# A minibinder against a YetF C-terminal domain

The binder covers a patch of short helices and connecting loops on a YetF C-terminal domain-containing protein from Geosporobacter subterraneus. Hydrophobic side chains lie at the centre of this surface, with charged ones around the rim.

Target: MATEIIIAGHVLYENLKRRNITAKWLIDNLKMMNIKDIREINYASIDEKLQIYIDPYEDHFHKEDTITEEQSSDKN

Starting binder, 86 residues: SALIAALIKAIDDNKDDPDAMIEDLIAEVEKNGFSAEAEVEFMGDTVTIEQAIAGLAAAVYWGDEDIDDEYEKSFLSSMSDFINNQ

Predicted starting complex, target first:
Amino acid sequence: MATEIIIAGHVLYENLKRRNITAKWLIDNLKMMNIKDIREINYASIDEKLQIYIDPYEDHFHKEDTITEEQSSDKN
Amino acid sequence: SALIAALIKAIDDNKDDPDAMIEDLIAEVEKNGFSAEAEVEFMGDTVTIEQAIAGLAAAVYWGDEDIDDEYEKSFLSSMSDFINNQ
């Protein structure tokens, strides 16, 4: 079972404390994963074995790279 | 503004220890009778003071000079506005 630790670029410090995880440890690990800006993280979670899962901001357009991308990204 | 000066000192004293920075900033806010769960504008979002503090501490520890200056200015401006509206 995973605990959310970052949502939309915001660190959930209360969840870190509940899991006895330091913010220092978290940021050090994100830096080692070559993440350069916390605002690029859409969601991050950590499991009971301290493995970090990161869901970076991702554009779904890569699956259909012609019409859908042009219409959905260009228009209001 | 004695609280704002205390917040600045806590940031400067704890740049290498984000957990200490977060705890000290929360403590200064709550010691002055405010709730860290109150909402403020920070970096263009409405968040709790605790979330703003955690975001600031992470940015400062990350060490990108442009980003940490932007976060600090946003935080201190937001706290000043919050205090003045009480």

All structures and outcomes here are predictions from a structural model, plausible but untested by experiment. Each trial is compared with the baseline, the best design up to that point.

## The end of binder helix 3

The first trial is Y61W. The tyrosine lies against target K24, I27 and D28, hydrogen-bonding to both charged residues. Carrying Y61W, the binder is predicted to bind like the baseline, so the edit is dropped. Tryptophan still touches all three but hydrogen-bonds only to D28; the larger ring apparently adds little.

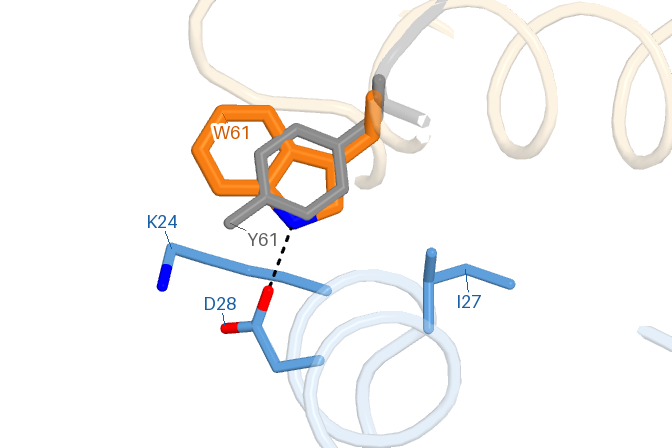
Y61W beside target K24, I27 and D28, with the old side chain gray, the new one orange and target residues blue. Dashes in these pictures mark polar contacts in a single prediction; the text follows the consensus of the predictions, so the two can differ.

Next come M43E and W62L. M43 grazes target R39, while W62 spreads across target I27, L30, K31 and I35 through I38, hydrogen-bonding to the K36 backbone. Honestly, this mutant looks like a wash in the model, and it is set aside. E43 forms a salt bridge with R39, L62 touches just I27 and D37, and binder Y61 picks up K31. Gains and losses may cancel.

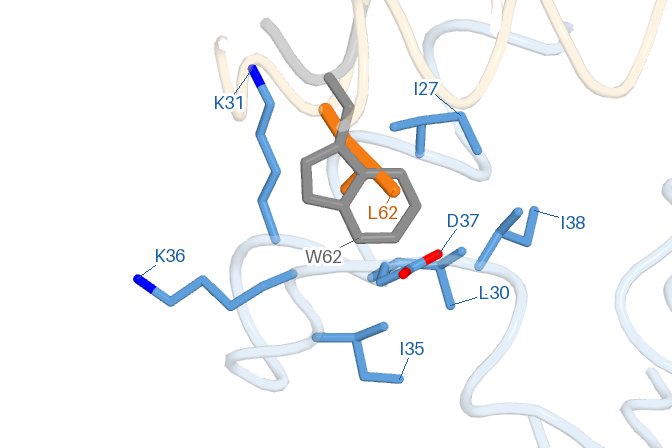
W62L among target I27, L30, K31 and I35 through I38.

## Binder helix 2 and the start of a target helix

D19M and E23W change two acidic residues. D19 sits against target T22 and A23 and hydrogen-bonds to the backbone of A23 and K24; E23 engages target Y13 and K17. This variant is predicted to associate far less readily than the baseline. The model cannot place it reliably. A likely cause is lost helix capping: aspartate suits the exposed backbone NH groups at a helix's start, and methionine cannot substitute.

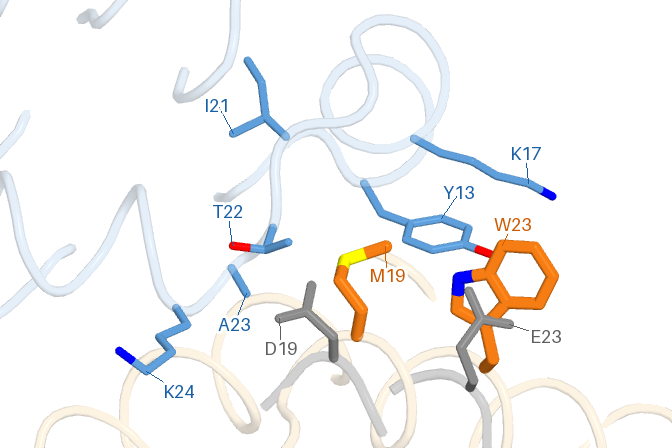
D19M and E23W near target Y13, K17, T22, A23 and K24.

D19H alters the same aspartate, alongside I22Y, where the isoleucine rests on target Y13. The result is a large loss in computed affinity. Again no dependable binding mode emerges; histidine lacks the negative charge, and tyrosine may crowd Y13.

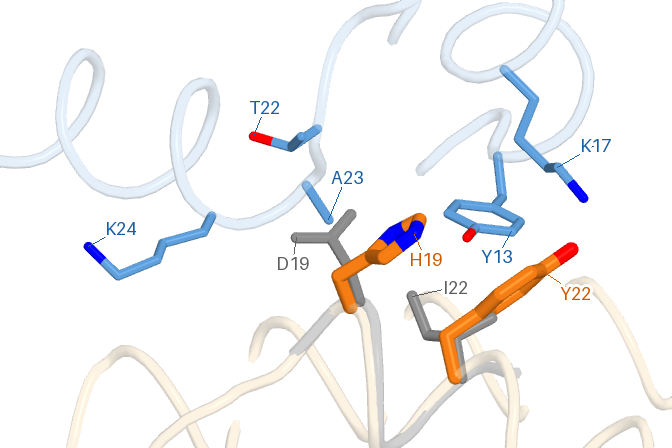
D19H and I22Y, laid onto the earlier design's pose, near target Y13, K17, T22, A23 and K24.

D19G removes the capping side chain, while E50R replaces a helix 3 glutamate close to the like-charged target E14. The pair makes for a much worse predicted binder, with an uncertain placement. Any relief of charge repulsion seems insufficient without the cap.

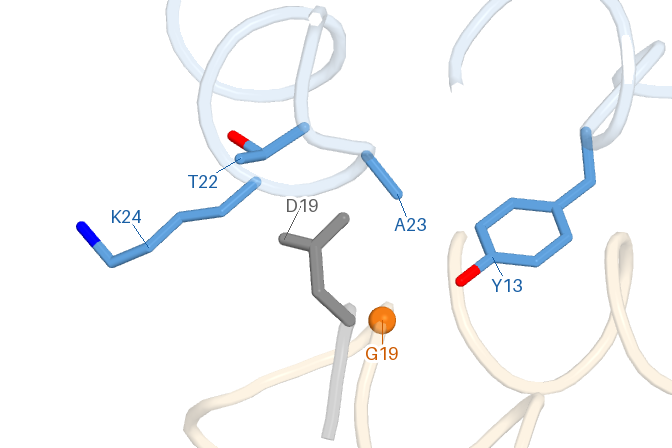
D19G near target Y13, T22, A23 and K24.

## The hydrophobic patch and its surroundings

V40I changes a strand 1 residue with no lasting target contact, and W62L again replaces the broadly packed tryptophan. With these introduced, predicted binding improves, and both enter the baseline. I40 stays off the interface and L62 touches target I27 and D37, while binder A58 gains I38 and Y61 gains K31. Helix 3 may seat better, though neither edit can take sole credit.

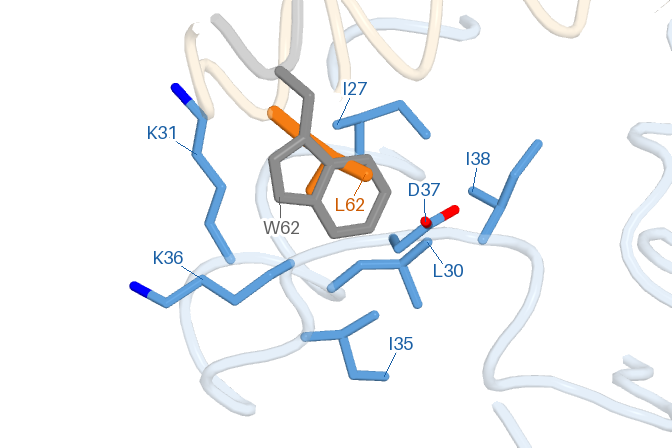
W62L against target I27, L30, K31 and I35 through I38.

I22V and M43S shorten the residues that touch target Y13 and graze R39, respectively. Carrying both, the binder is expected to bind worse than the baseline, which stands. The contacts look much the same and don't explain the decline.

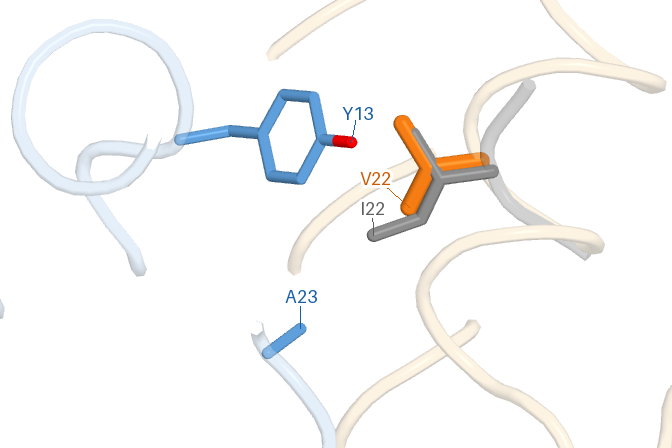
I22V beside target Y13 and A23.

## The edges of the interface

D19L replaces the capping aspartate, and D64W a loop residue that brushes target K36. In the model, this mutant looks like a long step backward. It has no well-defined position on the target, consistent with leucine being unable to accept the backbone hydrogen bonds.

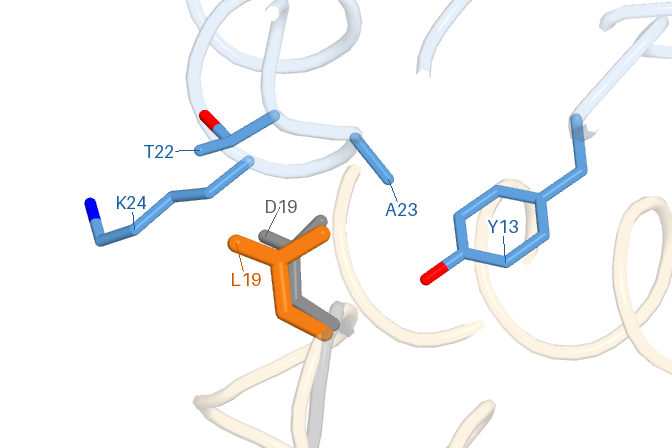
D19L, laid onto the earlier design's pose, near target Y13, T22, A23 and K24.

D19I comes with E23W, changing the cap and the glutamate that bonds to target Y13 and K17. The variant should, by prediction, associate far less readily than the baseline. Its placement is unreliable too, plausibly because neither hydrophobic replacement can reproduce the acids' interactions.

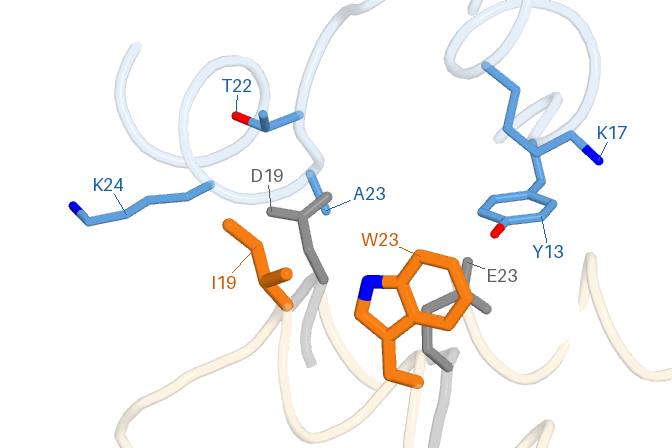
D19I and E23W near target Y13, K17, T22, A23 and K24.

## Helix 3 over target I27

A58G and L62W change the alanine on target I27 and I38 and the leucine on I27 and D37. Computed affinity falls steeply, and the baseline stays. Tryptophan recovers its broad footprint, but G58 hardly reaches I27 and binder Y61 loses K31. Since the starting design accommodated W62, I suspect the glycine, which removes a packing methyl and tends to destabilize helices.

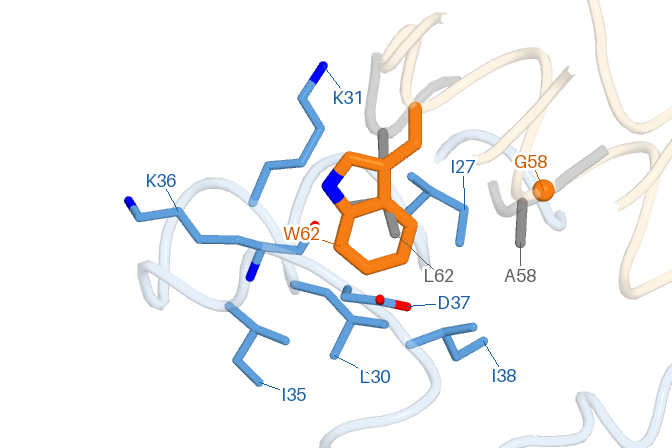
A58G and L62W beside target I27, L30, K31 and I35 through I38.

## Binder helix 4 and the polar rim

D19Q lengthens and neutralizes the cap, and I67R replaces a helix 4 residue lying on target K36 and D37. Together they make for a far poorer predicted binder. Q19 bonds to target Y13 and the A23 backbone but misses K24, and R67 makes no persistent contact. Either incomplete capping or lost packing could be responsible.

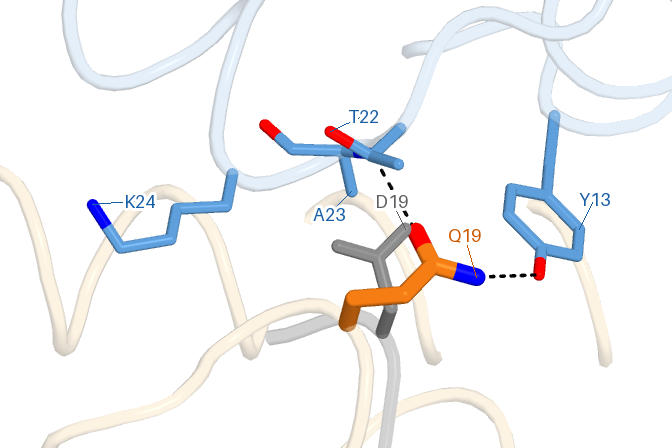
D19Q near target Y13, T22, A23 and K24.

D45T and Y71D alter hydrogen-bond partners of target H10 and D37, respectively. With these in the baseline, modelled binding is greatly weakened. T45 scarcely reaches H10, D71 disengages, and binder I67 and E70 lose D37 and R39. An acid near D37 may be repelled, loosening helix 4, although the loss at H10 could matter as much.

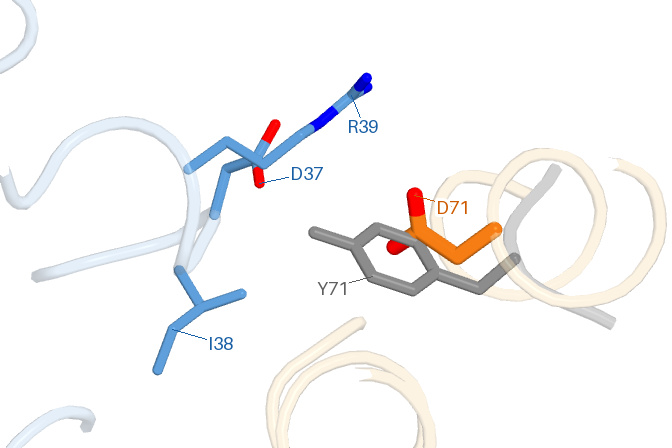
Y71D near target D37, I38 and R39.

D68K and F82Y both lie in helix 4, where neither original residue holds a target contact. Carrying them, the binder is predicted to bind better, and both are kept. The new side chains also stay clear of the target, so contacts offer no explanation; an effect on charge or folding is possible.

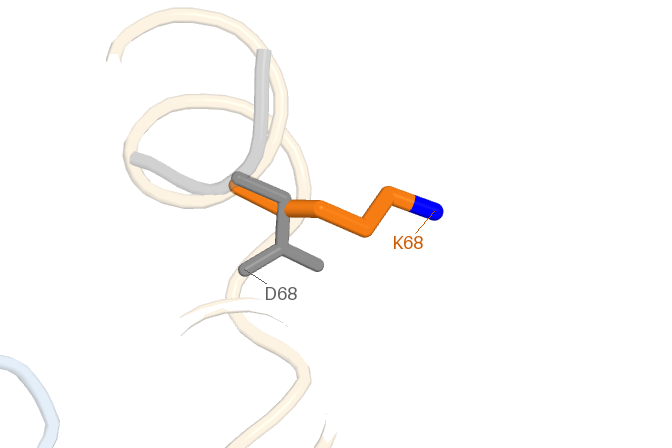
D68K, with no target residue close enough to be drawn.

## Along helices 3 and 4

E50K reverses the charge next to target E14, and L62F replaces the leucine on target I27 and D37. Frankly, the prediction is a wash, and neither is kept. K50 forms a salt bridge with E14 and F62 covers the patch much as tryptophan did, while binder V47 loses H10 and I67 loses K36. The new contacts may merely offset those losses.

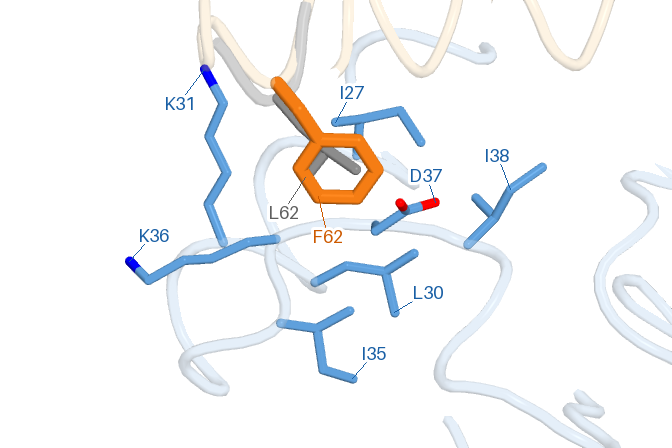
L62F among target I27, L30, K31 and I35 through I38.

I67M and Y71L change the residue packed on target K36 and D37 and the one hydrogen-bonded to D37. The variant is expected to associate much less readily, and is discarded. M67 only skims K36 and L71 has no stable contact, suggesting that hydrophobicity alone cannot hold helix 4 on this loop.

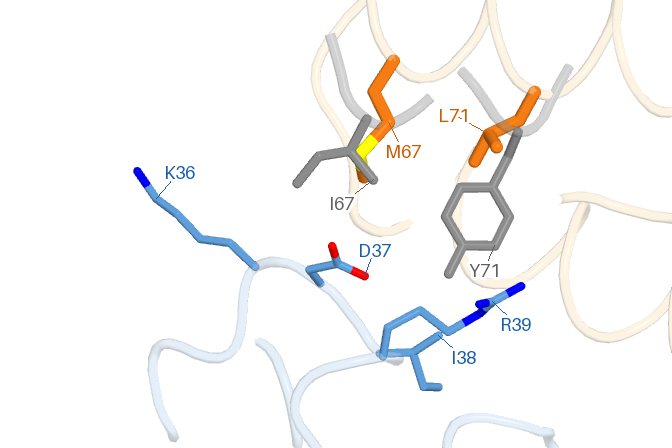
I67M and Y71L near target K36, D37, I38 and R39.

Y61H replaces the tyrosine that now spans target K24, I27, D28 and K31. It brings a gain in computed affinity and joins the baseline. Histidine keeps only the I27 packing and a backbone hydrogen bond with K31. Binder P18, I26 and M43 gain packing on target I27, Y13 and R39, respectively, while E23 loses Y13 and L62 loses D37. The smaller ring may let the binder settle differently, in a way tyrosine and tryptophan do not.

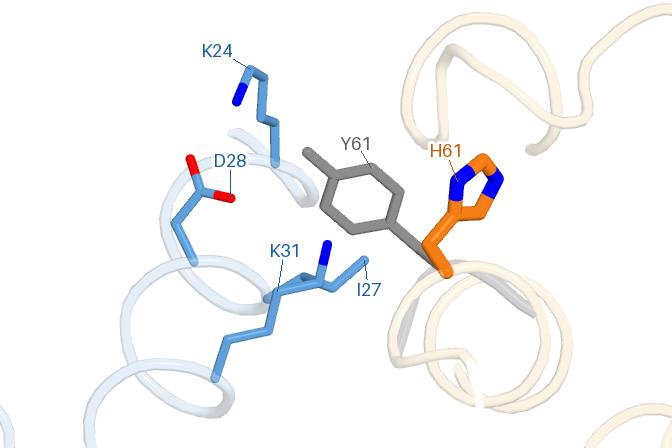
Y61H beside target K24, I27, D28 and K31.

## The whole interface

The best design carries V40I, Y61H, W62L, D68K and F82Y. It is predicted to bind far better than the start, with a confidently modelled interface.

Final binder: SALIAALIKAIDDNKDDPDAMIEDLIAEVEKNGFSAEAEIEFMGDTVTIEQAIAGLAAAVHLGDEDIKDEYEKSFLSSMSDYINNQ

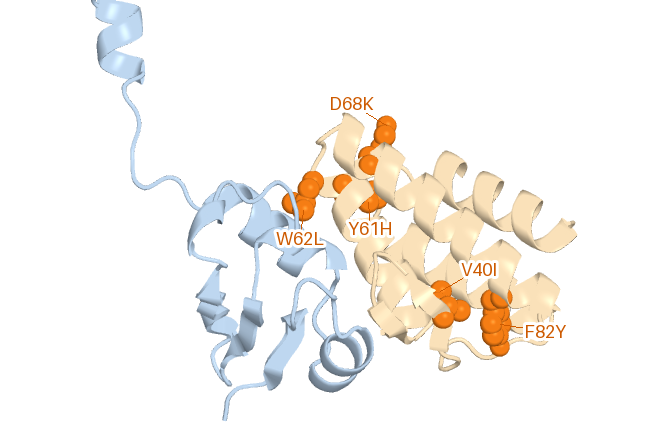
The final complex, with the target pale blue, the binder pale orange and the changed side chains as orange spheres.

The predictions favor aspartate at binder position 19, capping the target helix at A23 and K24. Every replacement fared much worse, though each came with a second edit. They also favor compact packing around target I27, from binder P18, A58, H61 and L62, and hydrophobic support for target Y13 from I22, I26 and A54. At the edges, the favored arrangement keeps binder D45 on target H10, and I67, Y71 and E70 on target D37, I38 and R39, respectively.

Glycine at 58, shortening both 22 and 43, and replacing 67 or 71 are best avoided, on the evidence of paired edits. Variants with larger aromatics at 61 or 62, or with new salt bridges from 43 or 50, bring no predicted gain.